Engineer: This site poses a problem of charge and backbone. The target face is crowded with arginines and lysines, which invite acidic partners, but between them run a strand edge and a proline-glycine loop that offer mostly backbone and little side chain to grip. The target is a bacterial DUF4326 domain-containing protein, and the binder is a nanobody. Both the structures and the effects on binding discussed here are computed predictions; none has been measured. Residues are numbered sequentially along each chain.
Target sequence: MTPQRIQRKRTKGWRMPPNTVSVTRPGKWGNPFTGVAAAANFKTWLAGNPVLNIHAGRPPSAEAIRAELAGKNLACWCKVGEPCHGDVLLEVANS
Starting nanobody sequence: QVQLVESGGGLVQPGRSLRLSCAASGYDIEDDNAAWYRQAPGKQRELVASIDNNGSTDYADSVKGRFTISRDNGKNTVYLQMNSLKPEDTAVYYCNVEDPDYWGQGTQVTVSS

Co-folded model of the target and the binder:
């Protein structure tokens, strides 16, 4: 019942679980930041940061995140235990 | 090996409509997010519209109300319906799925009197 962060796979036979949104690019919830600090930059950007807004545009509001993602699993390519913007979205959506 | 083939571009007068198609092969795209981008000469490629694995859509402000992204997972295809076309919509249109490395070759759209 608790929404989870799901690791996507390209292995044969793998399918997206029900009640799951892919939060990868090119989708609406993709992380506009790359590199080793991508998840940290995503978190700072959501909290408000004028410098990051120049490069990524304005972040979605917490209200929008809750409205669209609350109660849903969030899928991305990151391995379990790796820093991931999907974990940031999961926390915001369900807080 | 994933292949994406765009089609449906052409030369049209302002105010007319075009429907772009992006047919995928070698991979089922039903679990993937998909998008249309465009690139005009001398400009950077820009996101036009996206559709997620559940069918939820998002649009660039410049095309809201005129363009509609859709998908038919049974045909493994993504569409872009472009209504009320303007000269500013002139560009090569590219489709993209989930991984930035999966792009089509592009289809030219030219809007001119």
């Amino acid at each position: 019942m608790t929404p989870q962060r799901i690791q996507r796979k390209r292995t044969k036979g793998w399918r997206m679980p029900p009640n799951t949104v892919s939060v990868t690019r090119p989708g609406k919830w993709g992380n506009p930041f790359t590199g080793v600090a991508a998840a940290a930059n995503f978190k700072t950007w959501l909290a408000g940061n004028p410098v990051l807004n120049i490069h990524a545009g304005r972040p979605p509001s917490a209200e929008a995140i809750r409205a669209e993602l609350a109660g849903k699993n969030l899928a991305c390519w990151c391995k379990v235990g790796e820093p991931c913007h999907g974990d940031v979205l999961l926390e915001v959506a369900n807080s | 090996q994933v292949q994406l083939v765009e089609s449906g571009g052409g030369l049209v007068q302002p105010g007319r409509s075009l429907r772009l198609s992006c047919a995928a092969s070698g991979y089922d795209i039903e679990d993937d997010n998909a998008a249309w981008y465009r690139q005009a000469p001398g400009k950077q490629r820009e996101l036009v519209a996206s559709i997620d694995n559940n069918g939820s859509t998002d649009y660039a402000d410049s095309v809201k109300g005129r363009f509609t992204i859709s998908r038919d997972n049974g045909k493994n295809t993504v569409y872009l319906q472009m209504n009320s076309l303007k000269p500013e919509d002139t560009a090569v249109y590219y489709c993209n799925v989930e991984d930035p490395d999966y792009w089509g070759q592009g289809t030219q759209v030219t809007v001119s009197s």

How does the starting design handle the site?

Analyst: Its first loop brings acids to the basic patch: Glu30 and Asp31 pair with target Arg15, and Asp32 with target Arg8. Binder Asn33 and Asn53 hydrogen-bond to the strand's backbone around target Thr20, Ser22 and Thr24, while Ala35 and Tyr37 lie against target Pro26. In the third loop, Glu98 forms a salt bridge with target Arg8.

Engineer: The first round is p.Asn54Lys + p.Ser56His, in the second loop. Asn54 hydrogen-bonds to the backbone of target Thr20, and Ser56 only grazes target Glu68. What happens?

Analyst: The pair is predicted to be strongly deleterious, so the starting design remains the working design. The model no longer places the complex reliably, so no new contacts can be read. One plausible reason is that lysine adds positive charge beside an already basic surface, though the two mutations are not separated.

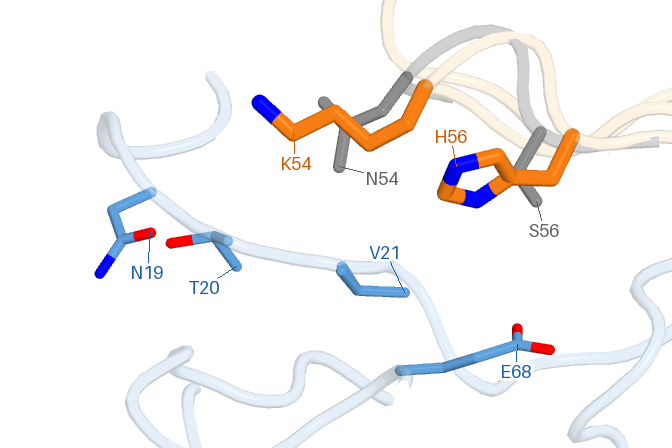
p.Asn54Lys + p.Ser56His near target Thr20, Val21 and Glu68, with the old side chains gray, the new ones orange and the target's residues blue. These views use one predicted model apiece and draw its polar contacts as dashes; a bond that most other predictions lack is treated as absent in the text.

Engineer: Next is p.Asn53Gly. The Asn53 side chain hydrogen-bonds to the backbone of target Thr20 and Ser22. Can the loop do without it?

Analyst: Apparently not: predicted affinity falls sharply, and the mutation is dropped. Again the modelled placement is too uncertain to interpret. Glycine has no side chain with which to make those hydrogen bonds, which probably explains much of the loss.

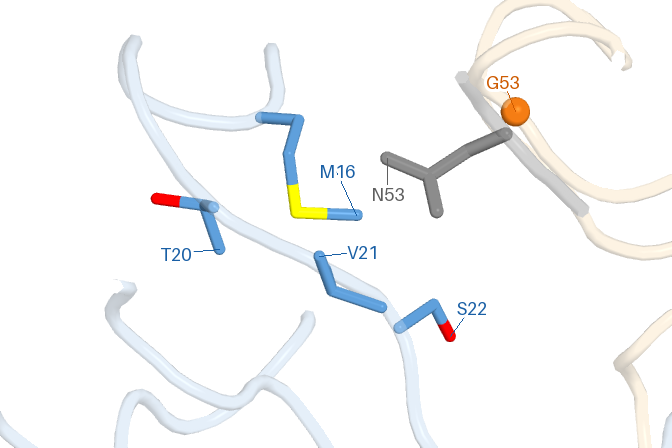
p.Asn53Gly beside target Thr20, Val21 and Ser22.

Engineer: Position 54 returns, alone this time, as p.Asn54Ile. That gives up the hydrogen bond to the Thr20 backbone for a greasy side chain. Is the trade worthwhile?

Analyst: The isoleucine variant is a better predicted binder and becomes the working design. Ile54 now rests against target Val21, a match of nonpolar surfaces that likely compensates for the lost hydrogen bond. Elsewhere, Asn33 gains a hydrogen bond to the Thr24 side chain, the Asp99 backbone gains one to Trp77, and Pro100 settles against Arg10.

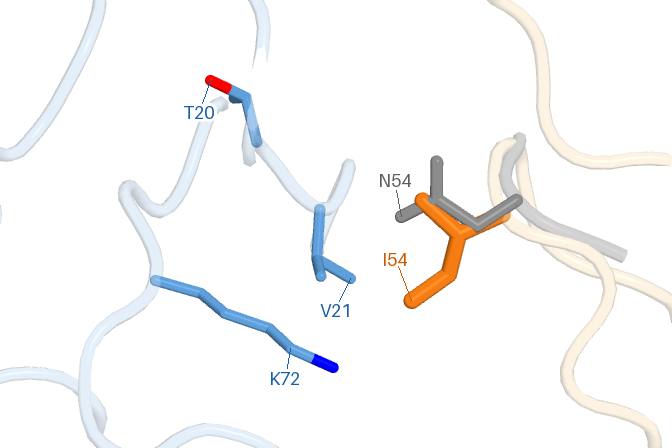
p.Asn54Ile beside target Thr20, Val21 and Lys72.

Engineer: Now p.Glu30Ala + p.Ala34Ser, in the first loop. Glu30 holds a salt bridge with target Arg15; Ala34 makes only slight contact with Pro26.

Analyst: This double mutant ranks lower, and the working design keeps Glu30 and Ala34. Ala30 has no lasting target contact, Ser34 touches Pro26 as lightly as before, and Asn33 loses its hydrogen bond to the Thr24 side chain. Losing a charge pair may contribute, but the round cannot assign the drop to either mutation.

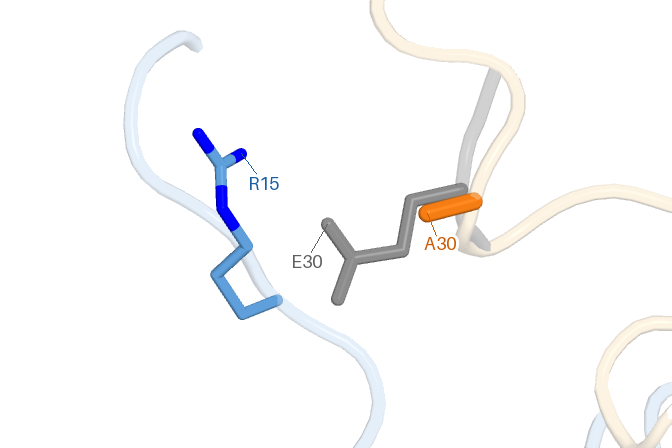
p.Glu30Ala, from the round that also carries p.Ala34Ser, beside target Arg15.

Engineer: What about p.Asn33Asp? Asn33 hydrogen-bonds to the backbone of Ser22 and Thr24 and to the Thr24 side chain, and it sits against Pro26 and Gly27. Aspartate is almost the same size.

Analyst: The swap is predicted to destabilize the complex severely, so Asn33 stays. No dependable placement emerges to show new contacts. Since size hardly changes, the likely culprit is the exchange of a neutral amide for a negative charge where the side chain must hydrogen-bond to backbone.

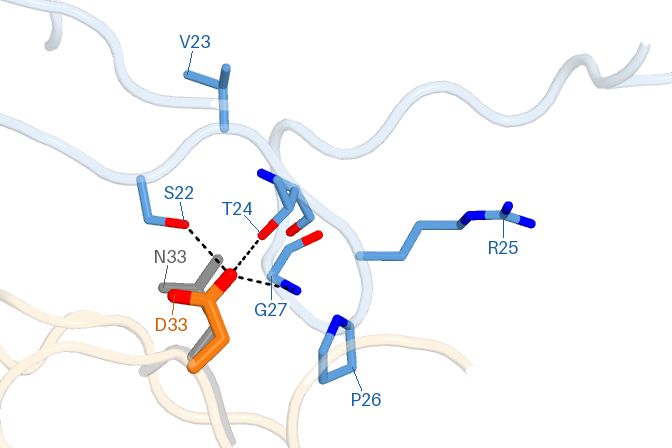
p.Asn33Asp among target Ser22, Thr24, Pro26 and Gly27.

Engineer: The next round is p.Ala34Leu + p.Asp52Asn. Ala34 makes slight contact with Pro26, and Asp52 does little more than brush Val21.

Analyst: Together they are predicted to be beneficial, and both enter the working design. Asn52 now hydrogen-bonds to target Glu68, while Leu34 still only skims Pro26. Ile54 also reaches Glu68, and Ser56 bonds to Lys28, although Asn33 loses its Thr24 side-chain bond and the Asp99 backbone its bond to Trp77. Replacing an acid near Glu68 with a neutral amide plausibly relieves repulsion, but Leu34's share is unknown.

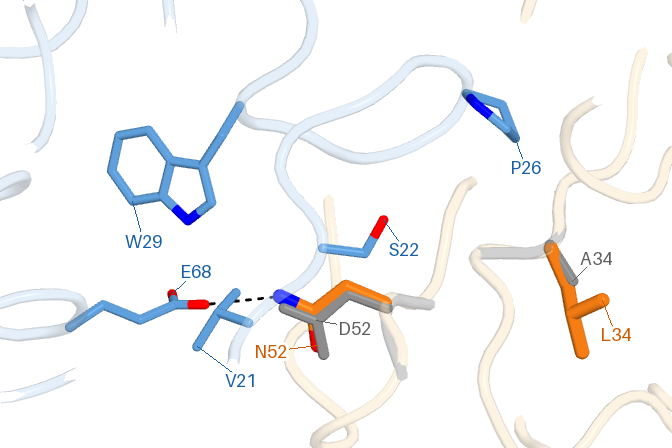
p.Ala34Leu + p.Asp52Asn near target Val21, Pro26 and Glu68.

Engineer: Then p.Ala35Val. Ala35 lies against Pro26, so does a slightly larger nonpolar side chain fit there?

Analyst: Predicted affinity drops steeply, and Ala35 is retained. Val35 still meets Pro26, but neighboring Asn33 loses its hydrogen bond to the Ser22 side chain and its contact with Pro26. The extra bulk may disturb Asn33, a cost that the retained nonpolar contact does not cover.

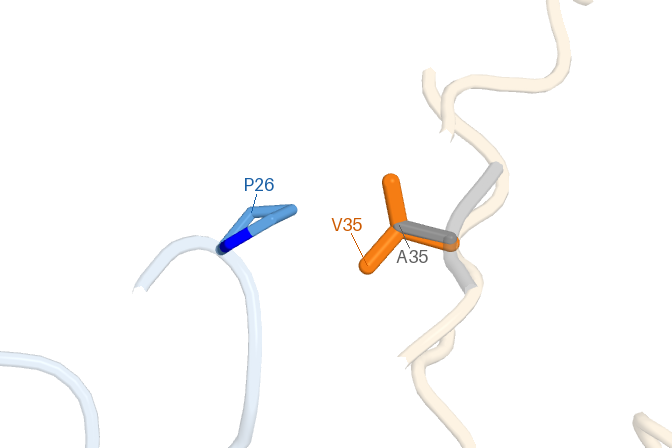
p.Ala35Val beside target Pro26.

Engineer: Three mutations arrive together: p.Asp32Thr + p.Glu98Asp + p.Asp99Trp. Asp32 and Glu98 both pair with Arg8. Glu98 also hydrogen-bonds to Ser22 and Thr24 and touches Pro26, while Asp99 pairs with Arg10 and lies against Trp77.

Analyst: The triple mutant ranks higher, so all three mutations join the working design. Asp98 keeps the Arg8 salt bridge and meets Trp77; Thr32 merely grazes Arg8. Trp99 spreads over Arg25, and the two share a backbone-to-backbone hydrogen bond. Asn33 regains its bond to the Thr24 side chain and adds one to the Pro26 backbone, and Ser50 now touches Pro26. A broad aromatic surface against an arginine is a reasonable explanation, but the round does not isolate it.

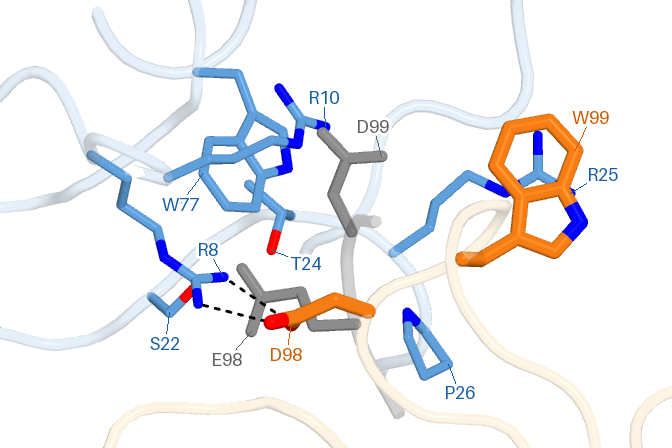
p.Asp32Thr + p.Glu98Asp + p.Asp99Trp around target Arg8, Arg10, Arg25 and Trp77.

Engineer: The following round is p.Asn52Gly + p.Trp99Asp + p.Asp101Glu. Asn52 bonds to Glu68, Trp99 covers Arg25, and Asp101 forms a salt bridge with Arg10.

Analyst: It is a far poorer predicted binder, and none of the three is kept. Asp99 takes over the salt bridge with Arg10 and contacts Trp77, but Gly52 and Glu101 have no stable target contact. Asn33 also loses its side-chain bonds to Ser22 and Thr24. The regained charge pair evidently does not offset the combined losses, whose individual weights remain unknown.

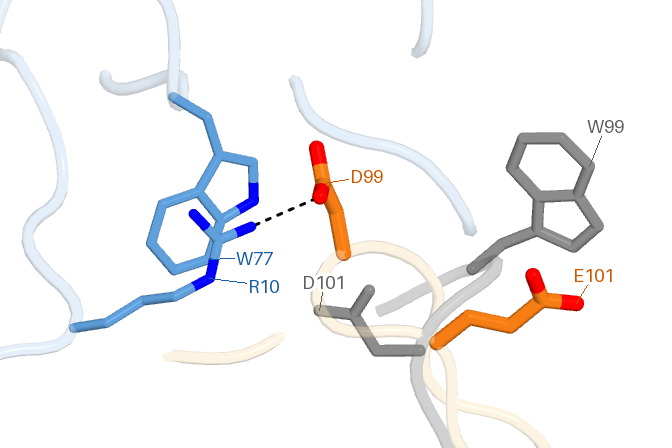
p.Trp99Asp and p.Asp101Glu near target Arg10 and Trp77, with the old binder laid onto the new pose.

Engineer: Does position 99 need an aromatic, or just something nonpolar? The test is p.Trp99Leu, which replaces the tryptophan lying over Arg25.

Analyst: Leucine is predicted to be deleterious, though not drastically, and Trp99 remains. Leu99 shifts to Arg10 and Trp77, and the backbone bond with Arg25 disappears. So do the Asp101 salt bridge with Arg10 and the Ser50 contact with Pro26. As the only change, it suggests that nonpolar character alone does not replace tryptophan's larger aromatic surface.

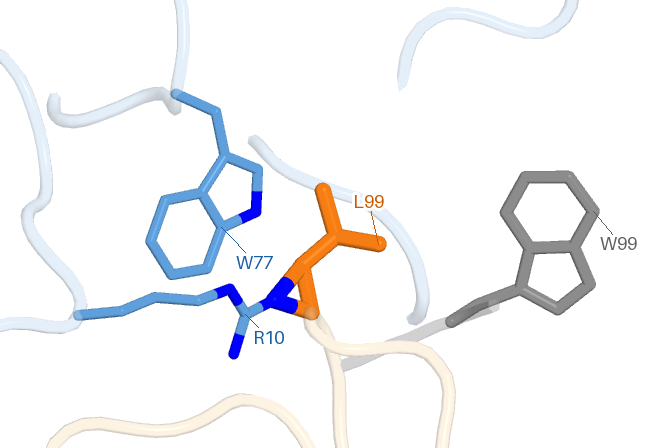
p.Trp99Leu near target Arg10 and Trp77, with the old binder laid onto the new pose.

Engineer: Now p.Asn52Gly + p.Trp99Asp, leaving Asp101 alone. The contacts at stake are Asn52 with Glu68 and Trp99 with Arg25.

Analyst: Even with Asp101 intact, the complex is predicted to be greatly destabilized, and the working design does not change. Gly52 makes no steady contact, and Asp99 touches Trp77 without pairing with Arg10. Ser56 loses its bond to Lys28. The likely cost is an amide and a large aromatic surface removed together; p.Asp101Glu is not needed for a severe drop.

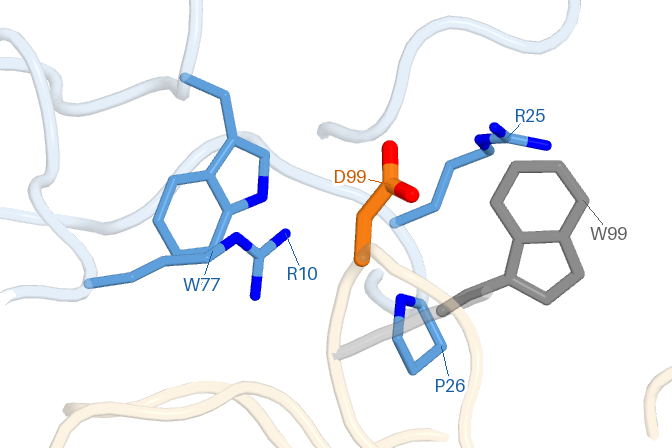
p.Trp99Asp, from the round that also carries p.Asn52Gly, near target Arg10, Arg25, Pro26 and Trp77.

Engineer: Consider p.Glu30Ile + p.Ser56Ala. Glu30 pairs with Arg15, and Ser56 hydrogen-bonds to Lys28 and Glu68. Both mutations remove polar contacts.

Analyst: Yet the pair is predicted to be essentially neutral, and the working design stays as it is. Ile30 has no steady partner, and Ala56 only skims Lys28 and Glu68. Asp31 still pairs with Arg15, so Glu30 may be partly redundant, though opposing effects could also cancel.

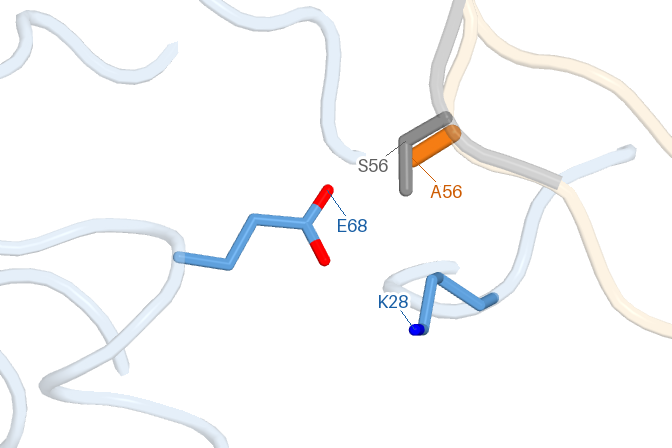
p.Ser56Ala, from the round that also carries p.Glu30Ile, beside target Lys28 and Glu68.

Engineer: Next, p.Leu34Pro + p.Ser50Ile. Leu34 makes slight contact with Pro26, and Ser50 rests against the same residue.

Analyst: Predicted affinity collapses, and both mutations are rejected. Ile50 covers Pro26 and Gly27, but Pro34 touches nothing steadily, and Asn33 loses its side-chain bonds to the backbone of Ser22, Thr24 and Pro26. Proline's rigidity next to Asn33 is a plausible cause, although Ile50 cannot be excluded.

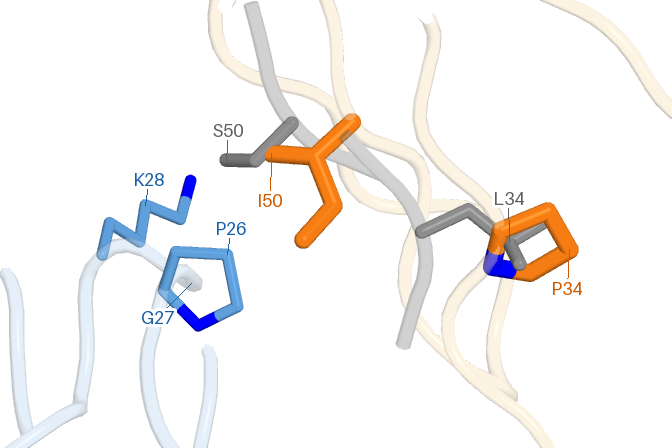
p.Leu34Pro + p.Ser50Ile near target Pro26, Gly27 and Lys28.

Engineer: How does p.Asp31Glu + p.Asn96Ile fare? Asp31 pairs with Arg15, its side chain bonds to the Met16 backbone, and its own backbone bonds to Arg8. Asn96 just grazes Pro26.

Analyst: The pair ranks lower, so Asp31 and Asn96 stay. Glu31 keeps the Arg15 and Met16 interactions but loses the backbone bond to Arg8; Ile96 touches Pro26 no more than before. Glutamate's extra length may shift the loop slightly, but the contacts do not settle which mutation does the harm.

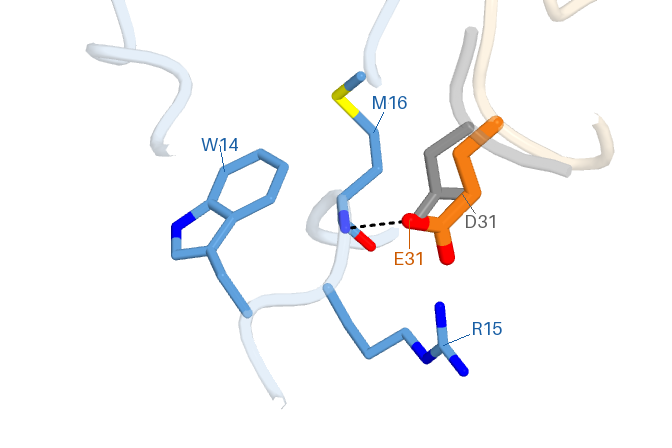
p.Asp31Glu, from the round that also carries p.Asn96Ile, beside target Trp14, Arg15 and Met16.

Engineer: Position 33 comes up again with p.Asn33His. Asn33 now bonds to the backbone of Ser22, Thr24 and Pro26 and to the side chains of Ser22 and Thr24. Histidine can hydrogen-bond too.

Analyst: It is still a poorer predicted binder, and Asn33 is kept. His33 retains both side-chain bonds and the one to the Pro26 backbone, but loses those to the backbone of Ser22 and Thr24. Ala35 also comes away from Pro26. The larger ring probably fits this backbone-reading role less well than the compact amide.

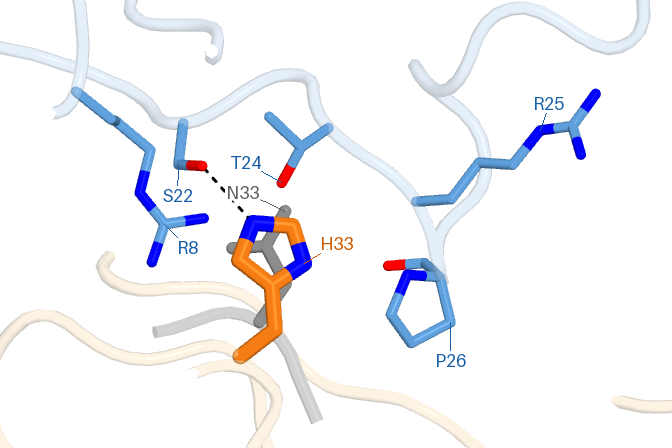
p.Asn33His among target Ser22, Thr24, Arg25 and Pro26.

Engineer: And p.Ser50Glu, where the serine lies against Pro26?

Analyst: This one is predicted to be neutral, so the working design carries on with Ser50. Glu50 reaches Pro26 and Gly27 and hydrogen-bonds to the Gly27 backbone. Meanwhile, Asn33 loses its bonds to the Ser22 and Thr24 side chains, and Ser56 its bond to Lys28. Gains and losses may simply balance.

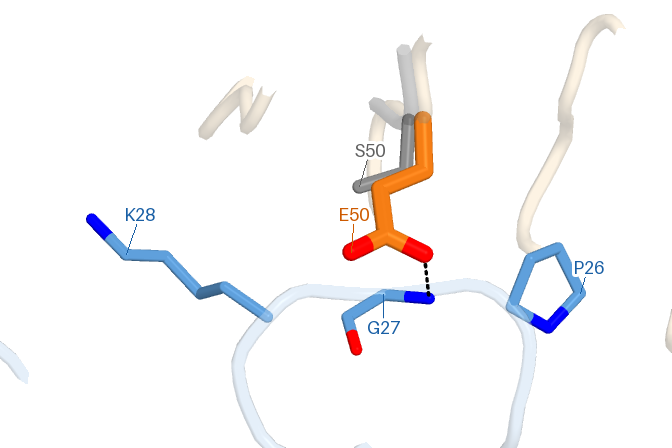
p.Ser50Glu beside target Pro26, Gly27 and Lys28.

Engineer: Which design is best overall, and how does it differ from the start?

Analyst: The best is the working design set by the triple mutation at 32, 98 and 99. It carries p.Asp32Thr, p.Ala34Leu, p.Asp52Asn, p.Asn54Ile, p.Glu98Asp and p.Asp99Trp, and ranks far higher than the start in the predictions.
Final nanobody sequence: QVQLVESGGGLVQPGRSLRLSCAASGYDIEDTNLAWYRQAPGKQRELVASINNIGSTDYADSVKGRFTISRDNGKNTVYLQMNSLKPEDTAVYYCNVDWPDYWGQGTQVTVSS

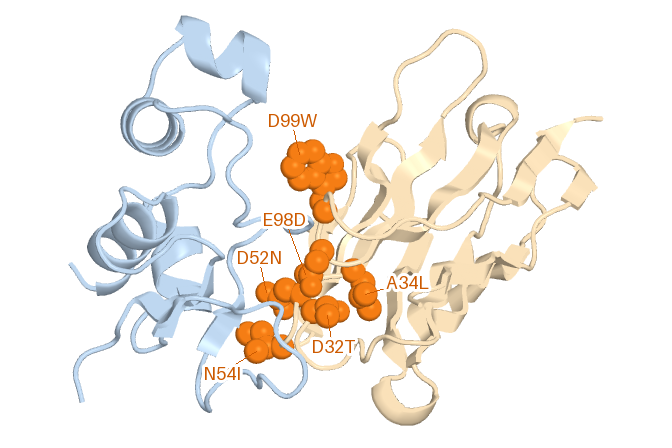
The whole final complex, with the target pale blue, the binder pale orange and the side chains that differ from the start shown as orange spheres.

Engineer: What, then, does this target want from a binder?

Analyst: The predictions favor compact amides where the target offers backbone. Asn33 is the clearest case, since both aspartate and histidine do worse there, and Asn53 cannot be cut back to glycine. Position 54 favors a nonpolar side chain against Val21. Position 35 should stay as small as alanine beside Pro26.

Acids suit the arginines: Asp98 for Arg8, Asp101 for Arg10 and Asp31 for Arg15. More acid is not always better, however, because the design improves in rounds that remove Asp32, Asp52 and Asp99, albeit alongside other changes. At 99, tryptophan over Arg25 is favored; leucine alone is worse, and aspartate is much worse when paired with Gly52. Asn52 looks useful opposite Glu68, but no round isolates it.

Positions 30, 50 and 56 seem more forgiving, with a caveat: Ala30 accompanies a loss when joined with Ser34, as does Ile50 with Pro34. The predictions advise against extra bulk at 35 and a charge at 33, and urge caution with lysine at 54 and proline at 34, each tested only in company.